The surface in question belongs to an archaeal TRASH domain-containing protein and is mostly helical, with hydrophobic side chains among charged ones. A 90-residue, three-helix minibinder covers it. All structures and binding outcomes here are computed, not measured.

Target: MTNEKANQDLKMPNPDIQEILADFSHFYILLMLNEKALHGYGLMKKYEKRTGKKLSPGTLYPFLQELEEKKIVTQKQEDIGKKRKIVYSLTKKGEQFSDQLFKRFAAITVSALGSSLKVCASCGARVLDGAHHEEVNGTTLTFCCVHCAKAFKQSL

Starting binder, our first lead: DQESLILLILLVVFGVFGAVLWAELRKKDPSDFTSKDYKEYIKKVRPEIKKTFKRIRKFVKGLGDEELMRLVDRLERRFMKALDEEIEKQ

This is the structural model for those sequences.
């Protein structure tokens, strides 16, 4: 979602940045499993829906295999529609690991970004890219777009 | 613009955490991770973040925008401080 605009701004000169962004998938696979147990196609489909980028089986399954070997993830067969599929879920230890890992990541990013992590004053959506700032009654407010700012000012 | 750069920096930092995570999973069972293990993980992330900021700075220099360069420098300082604080507090 937000990835496409950033890619446009940053694609031109640096393949190293693209390589780093390719590693994004490992953390995101853990994030998706922390939300819900999913089969492999479900993980790939949800990743594509949320990021706009395809998650290859060659990236997904070796990572899932490593997580299973480390007892972070478990698998079992379940009926999904008319077929039995392998569903992956976090173990209790996997839930603890993921919670601790994401807690530390969140603490570092919130501390470093501070006021740059803003929420739209009108709709409450988190604003990371394309934020619109307006002063309202002497206070600078953050909006996700000009339409949210207009709606907010009209509701006053 | 500044918000696009902040988003890129966040995504790249997230990617570095993922890359270091993948490397660390091969060394020790995460189920046995203690506060010391999470501290060591963050210590390994720190130099990779610093390398990443060098790459981002090179890219932004090519854009010729002094305000974006100042933003990169400020965010690097803040990220390094935040990483150090997280290491100390573990």
């Amino acid at each position: 979602m937000t990835n496409e605009k950033a890619n446009q701004d940053l694609k031109m000169p640096n393949p190293d940045i693209q390589e780093i962004l390719a590693d994004f998938s490992h953390f995101y696979i853990l994030l998706m499993l922390n939300e819900k147990a999913l089969h492999g196609y479900g993980l790939m489909k949800k990743y594509e829906k949320r990021t706009g980028k395809k998650l290859s089986p060659g990236t997904l399954y070796p990572f899932l295999q490593e997580l299973e070997e480390k007892k972070i993830v478990t698998q079992k067969q379940e009926d999904i529609g008319k077929k039995r599929k392998i569903v992956y879920s976090l173990t209790k230890k996997g839930e603890q690991f993921s919670d601790q890992l994401f807690k530390r990541f969140a603490a570092i990013t919130v501390s470093a970004l501070g006021s740059s992590l803003k929420v739209c004053a009108s709709c409450g959506a988190r604003v990371l890219d394309g934020a619109h700032h307006e002063e309202v009654n002497g206070t600078t407010l953050t909006f996700c777009c000009v339409h949210c700012a207009k709606a907010f000012k009209q509701s006053l | 613009d500044q918000e696009s750069l902040i988003l890129l920096i966040l995504l790249v930092v997230f990617g570095v955490f993922g890359a270091v995570l993948w490397a660390e999973l091969r060394k020790k069972d995460p189920s046995d991770f203690t506060s010391k293990d999470y501290k060591e993980y963050i210590k390994k992330v720190r130099p990779e973040i610093k390398k990443t900021f060098k790459r981002i700075r090179k890219f932004v220099k090519g854009l010729g925008d002094e305000e974006l360069m100042r933003l990169v420098d400020r965010l690097e300082r803040r990220f390094m401080k935040a990483l150090d604080e997280e290491i100390e507090k573990q």

Swapped residues are always the binder's, and the residues they touch are the target's.

## Mutant 1

Problem: Val12 rests on target Ile20 and Leu21, Trp22 on His26, Phe63 and Glu66, Ser31 on Lys93, and Phe79 on Ile108, Thr109, Ala112 and Leu113. How would binding shift with Val12Ser/Trp22Lys/Ser31Thr/Phe79Tyr?

Solution: It is predicted to strengthen, and all four carry forward. Lys22 keeps only His26, Thr31 keeps Lys93, and Tyr79 loses Thr109. Ser12 hydrogen-bonds to Ile20's backbone, perhaps offsetting the lost packing.

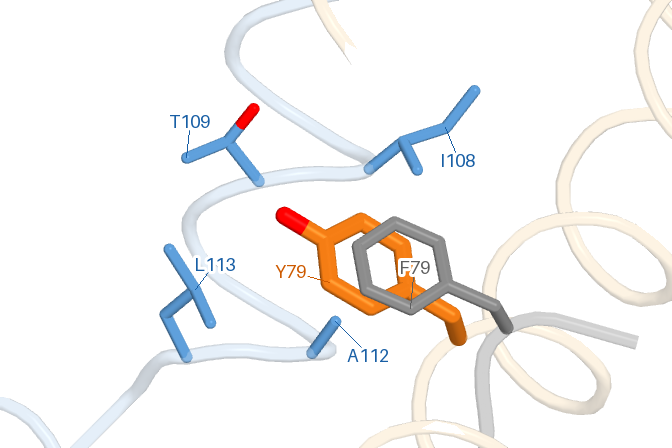
Phe79Tyr (old side chain gray, new orange) beside target Ile108, Thr109, Ala112 and Leu113 (blue). Dashes in these pictures mark polar contacts in a single prediction; a bond that most other predictions lack is treated as absent in the text.

## Mutant 2

Problem: Phe14 meets target Phe24, Phe27, Tyr28 and Phe105; loop residue Pro30 meets Lys70, Ile72 and Phe97; Ala82 meets Ile108. Does Phe14Leu/Pro30Leu/Ala82Ser diminish binding?

Solution: Yes, in the prediction. Ser82 gains a backbone hydrogen bond to Ile108, but Leu14 loses Tyr28 and Leu30 keeps only Phe97. Thinner packing may be responsible.

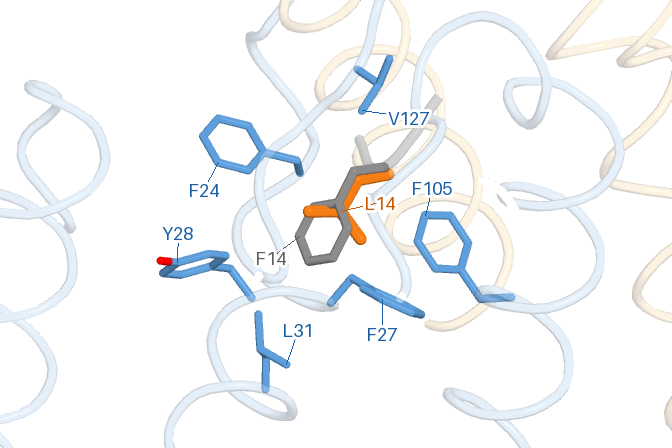
Phe14Leu with target Phe24, Phe27, Tyr28 and Phe105.

## Mutant 3

Problem: In the first helix, Phe17 touches target Phe27, Phe105 and Ile108, Leu21 touches Phe27, Phe97 and Leu101, and Lys22 touches His26. Should we expect Phe17Leu/Leu21Ser/Lys22Thr to leave binding intact?

Solution: No, modelled binding worsens, and the binder shifts. Thr22 hydrogen-bonds to His26, but Leu17 loses Ile108 and Ser21 retains only Phe97. Smaller side chains probably underfill this hydrophobic patch.

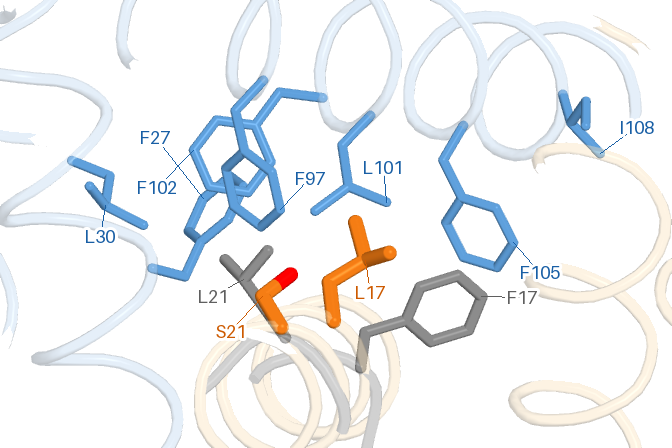
Leu21Ser and Phe17Leu with target Phe27, Phe97, Leu101 and Phe105.

## Mutant 4

Problem: Leu7 has no steady contact, Arg55 grazes target Glu19 and Ile20, and Glu85 grazes Ser111. Does Leu7Phe/Arg55Tyr/Glu85Ser bind more tightly than the current lead?

Solution: No, predicted binding is weaker, with no reliable placement. Losing a positive charge near Glu19 might matter, but such faint contacts explain little.

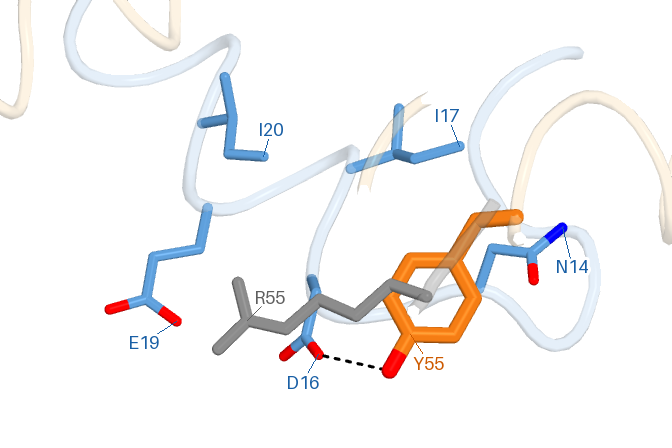
Arg55Tyr with target Asp16, Glu19 and Ile20.

## Mutant 5

Problem: Ser4 touches target Leu10, Ser12 hydrogen-bonds to Ile20's backbone, and Leu83 rests on Ile108. True or false: Ser4Asn/Ser12Trp/Leu83Val strengthens binding.

Solution: False; computed binding is far weaker, and the arrangement is uncertain. Tryptophan may be too bulky where valine and serine both fit.

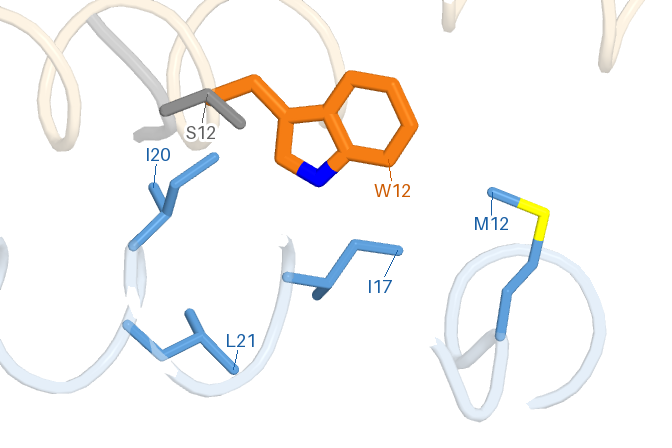
Ser12Trp with target Ile17, Ile20 and Leu21.

## Mutant 6

Problem: Leu5 brushes target Leu10, Leu21 lies against Phe27, Phe97 and Leu101, and Ile56 against Ile20. How would Leu5Ala/Leu21Gln/Ile56Glu shift binding?

Solution: It is predicted to weaken greatly, leaving no dependable pose. Burying an amide and a charge against greasy surfaces is probably costly.

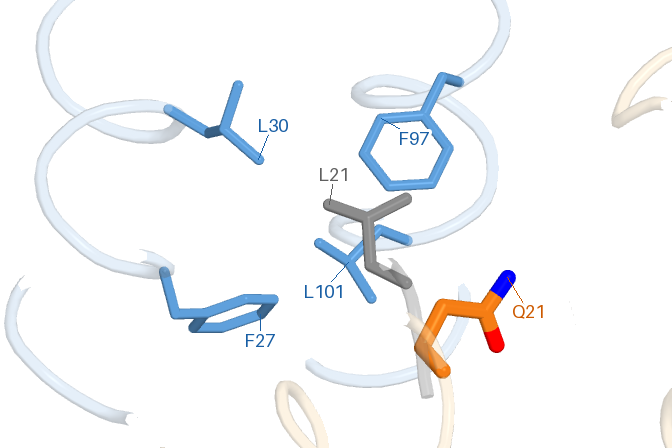
Leu21Gln with target Phe27, Leu30, Phe97 and Leu101.

## Mutant 7

Problem: Arg26 skims target Glu66 and Lys70, while Phe59, in the second helix, rests on Ile17. Is binding diminished in Arg26Lys/Phe59Tyr?

Solution: No, predicted binding is enhanced, and both swaps carry forward. Lys26 still skims Glu66 and Tyr59 keeps Ile17, so the contacts leave the gain unexplained.

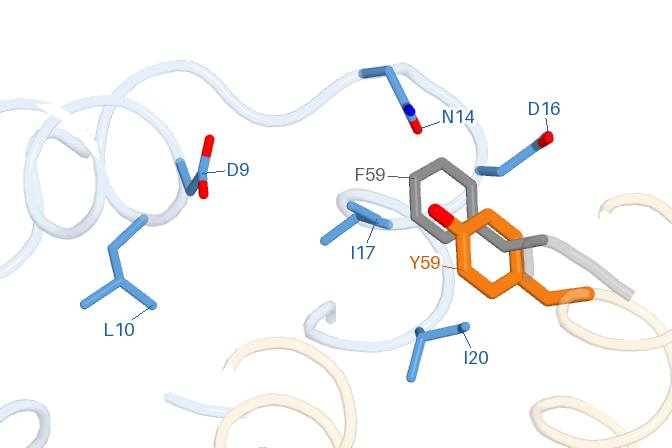
Phe59Tyr with target Asn14, Ile17 and Ile20.

## Mutant 8

Problem: Phe17 now meets target Phe27, Leu101 and Phe105, and Leu25 meets Phe63, Leu67 and Lys70. Lys27 makes a backbone hydrogen bond with Lys70, and Arg78 bonds to Ala112's backbone. Should Phe17Tyr/Leu25Tyr/Lys27Arg/Arg78Glu leave binding intact, or change it?

Solution: The model changes it much for the worse and finds no convincing placement. The tyrosines may crowd hydrophobic sites or bury unpaired hydroxyls.

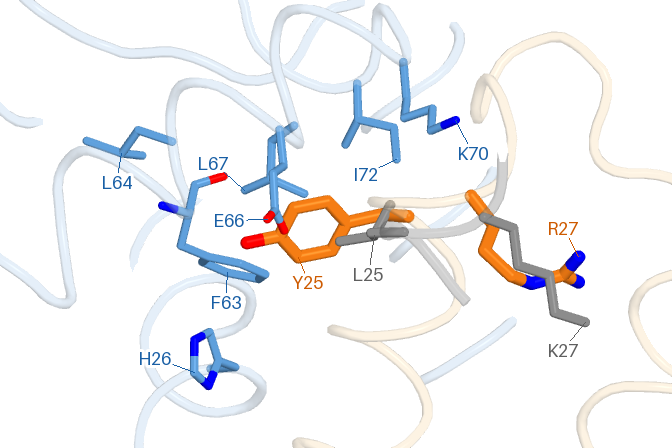
Leu25Tyr and Lys27Arg, overlaid on the earlier pose, with target Phe63, Leu67 and Lys70.

## Mutant 9

Problem: Ile6 touches target Leu113, Ser116 and Cys120, while Gly18 lies just clear of Asp23, His26 and Phe27. Does Ile6Leu/Gly18Val bind more tightly?

Solution: No, predicted binding is far weaker, without a trustworthy pose. Glycine lets helices approach closely, so valine may wedge them apart, though Ile6Leu could contribute.

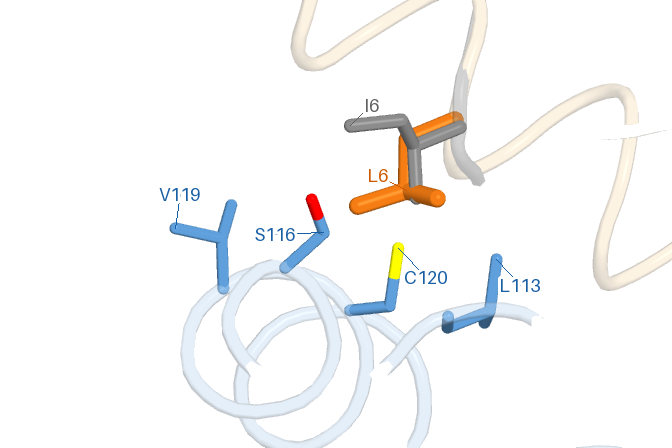
Ile6Leu, overlaid on the earlier pose, with target Leu113, Ser116 and Cys120.

## Mutant 10

Problem: Leu11 contacts target Leu21 and Phe24, and Pro30 contacts Lys70. Tyr38 lies on Phe97, Gln100 and Arg104, hydrogen-bonding to Phe97's backbone. True or false: Leu11Met/Pro30Val/Tyr38Trp strengthens binding.

Solution: True, computed binding improves, and all three carry forward. Met11 touches Leu10 and Phe24, Val30 reaches Ile72 and Phe97, and Trp38 loses the hydrogen bond but adds Leu101. Broader hydrophobic coverage plausibly helps.

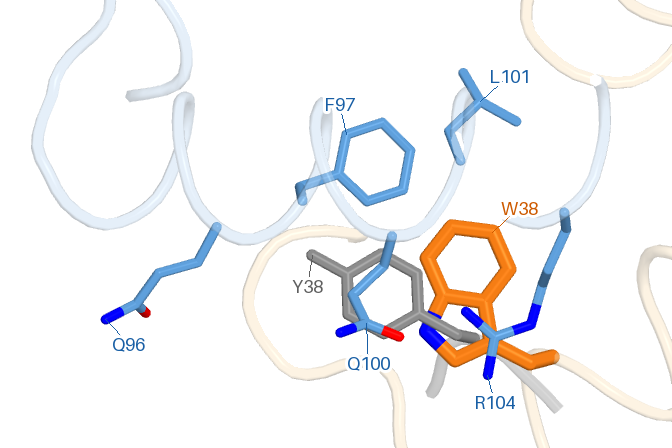
Tyr38Trp with target Phe97, Gln100, Leu101 and Arg104.

## Mutant 11

Problem: Trp38 covers target Phe97, Gln100, Leu101 and Arg104. In the third helix, Tyr79 covers Ile108, Ala112 and Leu113, Glu85 grazes Ser111, and Glu86 meets Arg104 and Ile108. How would Trp38Thr/Tyr79Ile/Glu85Ser/Glu86Leu shift binding?

Solution: Predicted binding falls sharply, and no pose is credible. Removing two broad rings and the acid beside Arg104 probably strips away too much support.

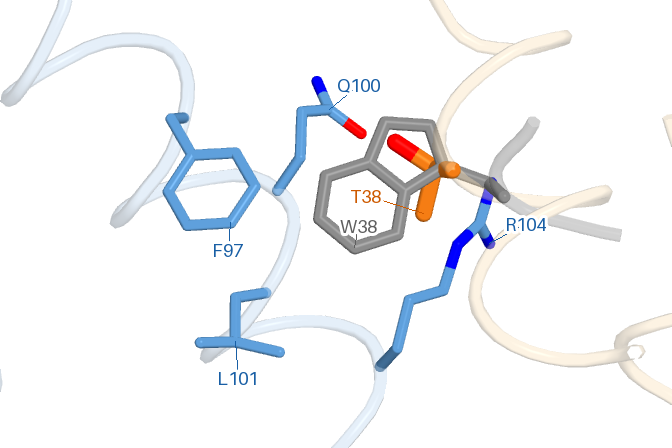
Trp38Thr with target Phe97, Gln100, Leu101 and Arg104.

## Mutant 12

Problem: Leu7 now touches target Arg126, and Ile42 rests on Ile108. Does Leu7Phe/Ile42Val diminish binding?

Solution: Yes, according to the model. Phe7 keeps Arg126, but the shorter Val42 only brushes Arg104 and Ile108. Binder Asp32 loses its salt bridge with Lys93, and binder Phe33 leaves Phe97, suggesting a looser fit.

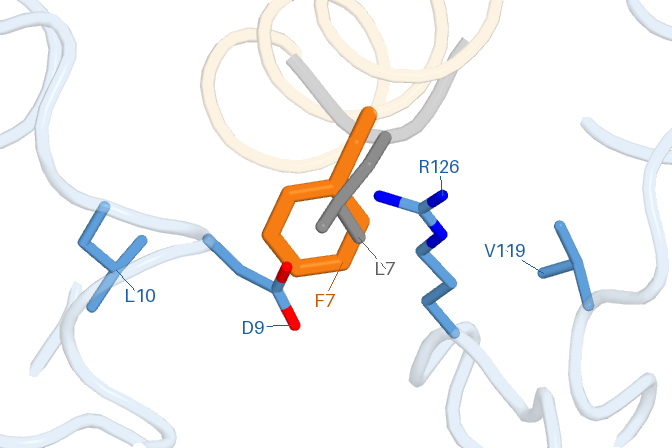
Leu7Phe with target Leu10, Val119 and Arg126.

## Mutant 13

Problem: Phe14 sits among target Phe24, Phe27, Tyr28, Leu31, Phe105 and Ala125. Lys22 touches His26, Trp38 spans Phe97 to Arg104, and Leu83 touches Ile108. Should Phe14Leu/Lys22Glu/Trp38Tyr/Leu83Val leave binding intact?

Solution: Yes, predicted binding is about the same, and the current lead stays. Leu14 keeps the three phenylalanines, Glu22 grazes His26, Tyr38 loses Leu101, and Val83 keeps Ile108. Apparently enough packing survives, so Phe14Leu and Leu83Val may not explain the earlier losses.

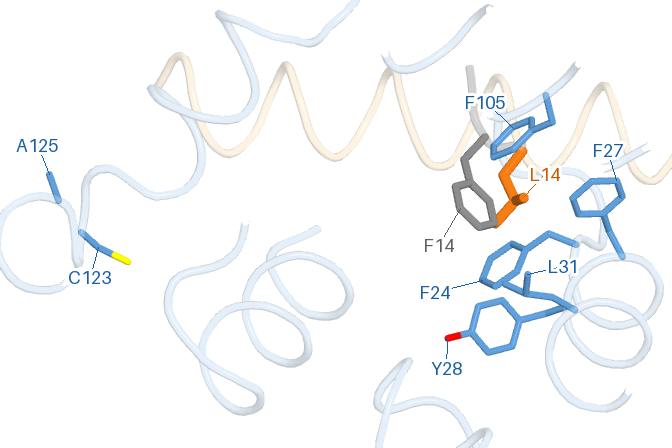
Phe14Leu with target Phe24, Phe27, Leu31 and Phe105.

## Mutant 14

Problem: Leu8 has no steady contact, Met11 touches target Leu10 and Phe24, Lys28 skims Lys70, and Arg78 rests on Ala112. Does Leu8Lys/Met11Arg/Lys28Leu/Arg78Glu bind more tightly?

Solution: No, modelled binding is essentially unchanged, and the current lead stays. Lys8 reaches Ile17, Leu28 makes a backbone hydrogen bond with Lys70, and Glu78 keeps Ala112. Arg11 keeps Phe24 but approaches the like-charged Lys53, so gains and costs may cancel.

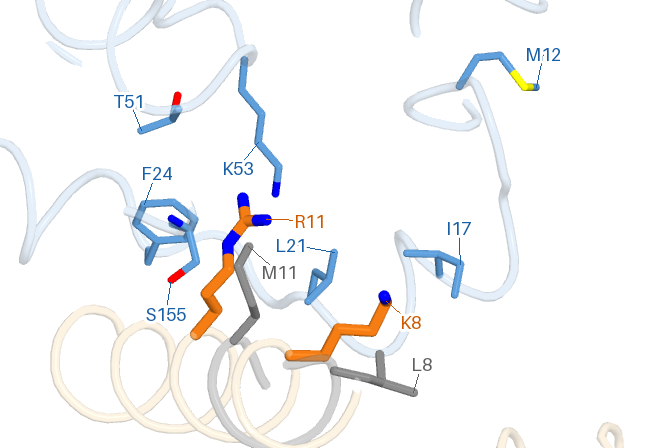
Met11Arg and Leu8Lys with target Ile17, Phe24 and Lys53.

## Mutant 15

Problem: Phe14 occupies the aromatic cluster around target Phe24, Tyr41 touches Leu101, and Asp1 and Leu63 lack steady contacts. True or false: Asp1Gly/Phe14Gln/Tyr41Phe/Leu63Tyr strengthens binding.

Solution: True, predicted binding improves, and all four carry forward. Gly1 and Tyr63 still lack steady partners, and Phe41 keeps Leu101. Gln14 lies against Phe24, Phe27 and Phe105 and hydrogen-bonds to Gly124's backbone, which may pay for burying its amide.

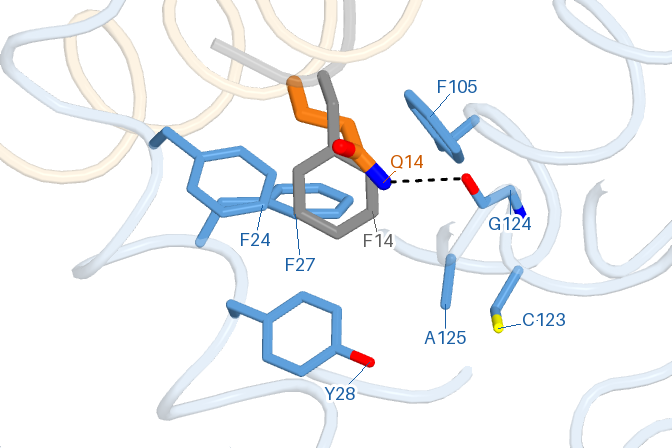
Phe14Gln with target Phe24, Phe27, Phe105 and Gly124.

## Mutant 16

Problem: Leu10 meets target Leu113, Leu117 and Val119, Leu75 meets Leu113, Ala82 meets Ile108, and Glu86 meets Arg104 and Ile108. How would Leu10Ile/Leu75Trp/Ala82Leu/Glu86Asp shift binding?

Solution: Predicted binding holds about level, and the current lead stays. Trp75 keeps Leu113, Leu82 adds Ser111 and Ala112, and Asp86 forms a salt bridge with Arg104. However, Ile10 loses Val119 and binder Ile42 leaves Ile108, perhaps cancelling the gains.

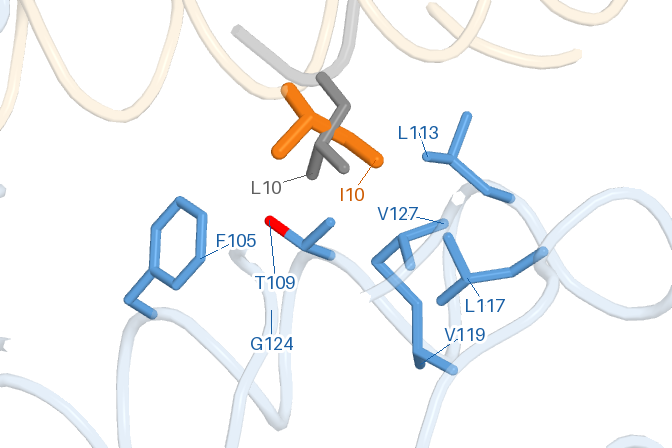
Leu10Ile with target Leu113, Leu117 and Val119.

## What the target wants

The best design is mutant 15, which combines the swaps of mutants 1, 7, 10 and 15. It has a confidently modelled interface and far better predicted binding than the start.

Final binder: GQESLILLILMSVQGVFGAVLKAELKKKDVTDFTSKDWKEFIKKVRPEIKKTFKRIRKYVKGYGDEELMRLVDRLERRYMKALDEEIEKQ

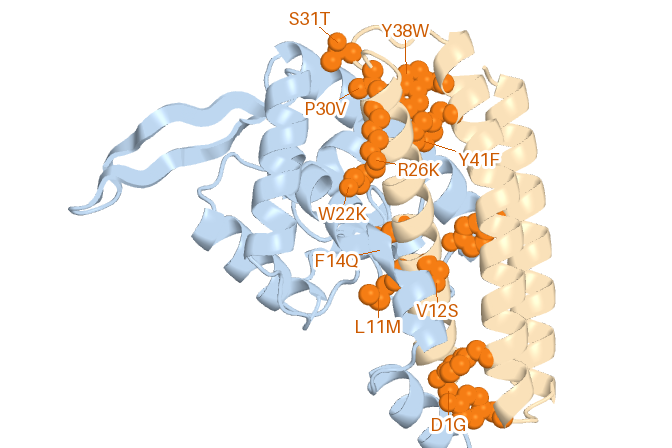
The final complex, with the target pale blue, the binder pale orange and side chains changed from the start as orange spheres.

Every mutant combines swaps, so lessons about single positions are inferences. The predictions favor a hydrophobic first helix, with binder Leu10 against target Leu113, Phe17 and Leu21 on the patch formed by Phe27, Phe97, Leu101 and Phe105, and Leu25 against Phe63 and Leu67. Binder position 14 accepts phenylalanine, leucine or a glutamine that finds a backbone partner.

On the other helices, they favor aromatic rings at binder positions 38 and 79, covering target Phe97 and Ile108 respectively, along with isoleucine at 42 and an acid at 86 near target Arg104. Binder positions 11, 22 and 78 appear more tolerant.

The predictions argue against bulk at binder positions 12 and 18, polar residues at 21 and 56, tyrosines at 17 and 25, and phenylalanine at 7.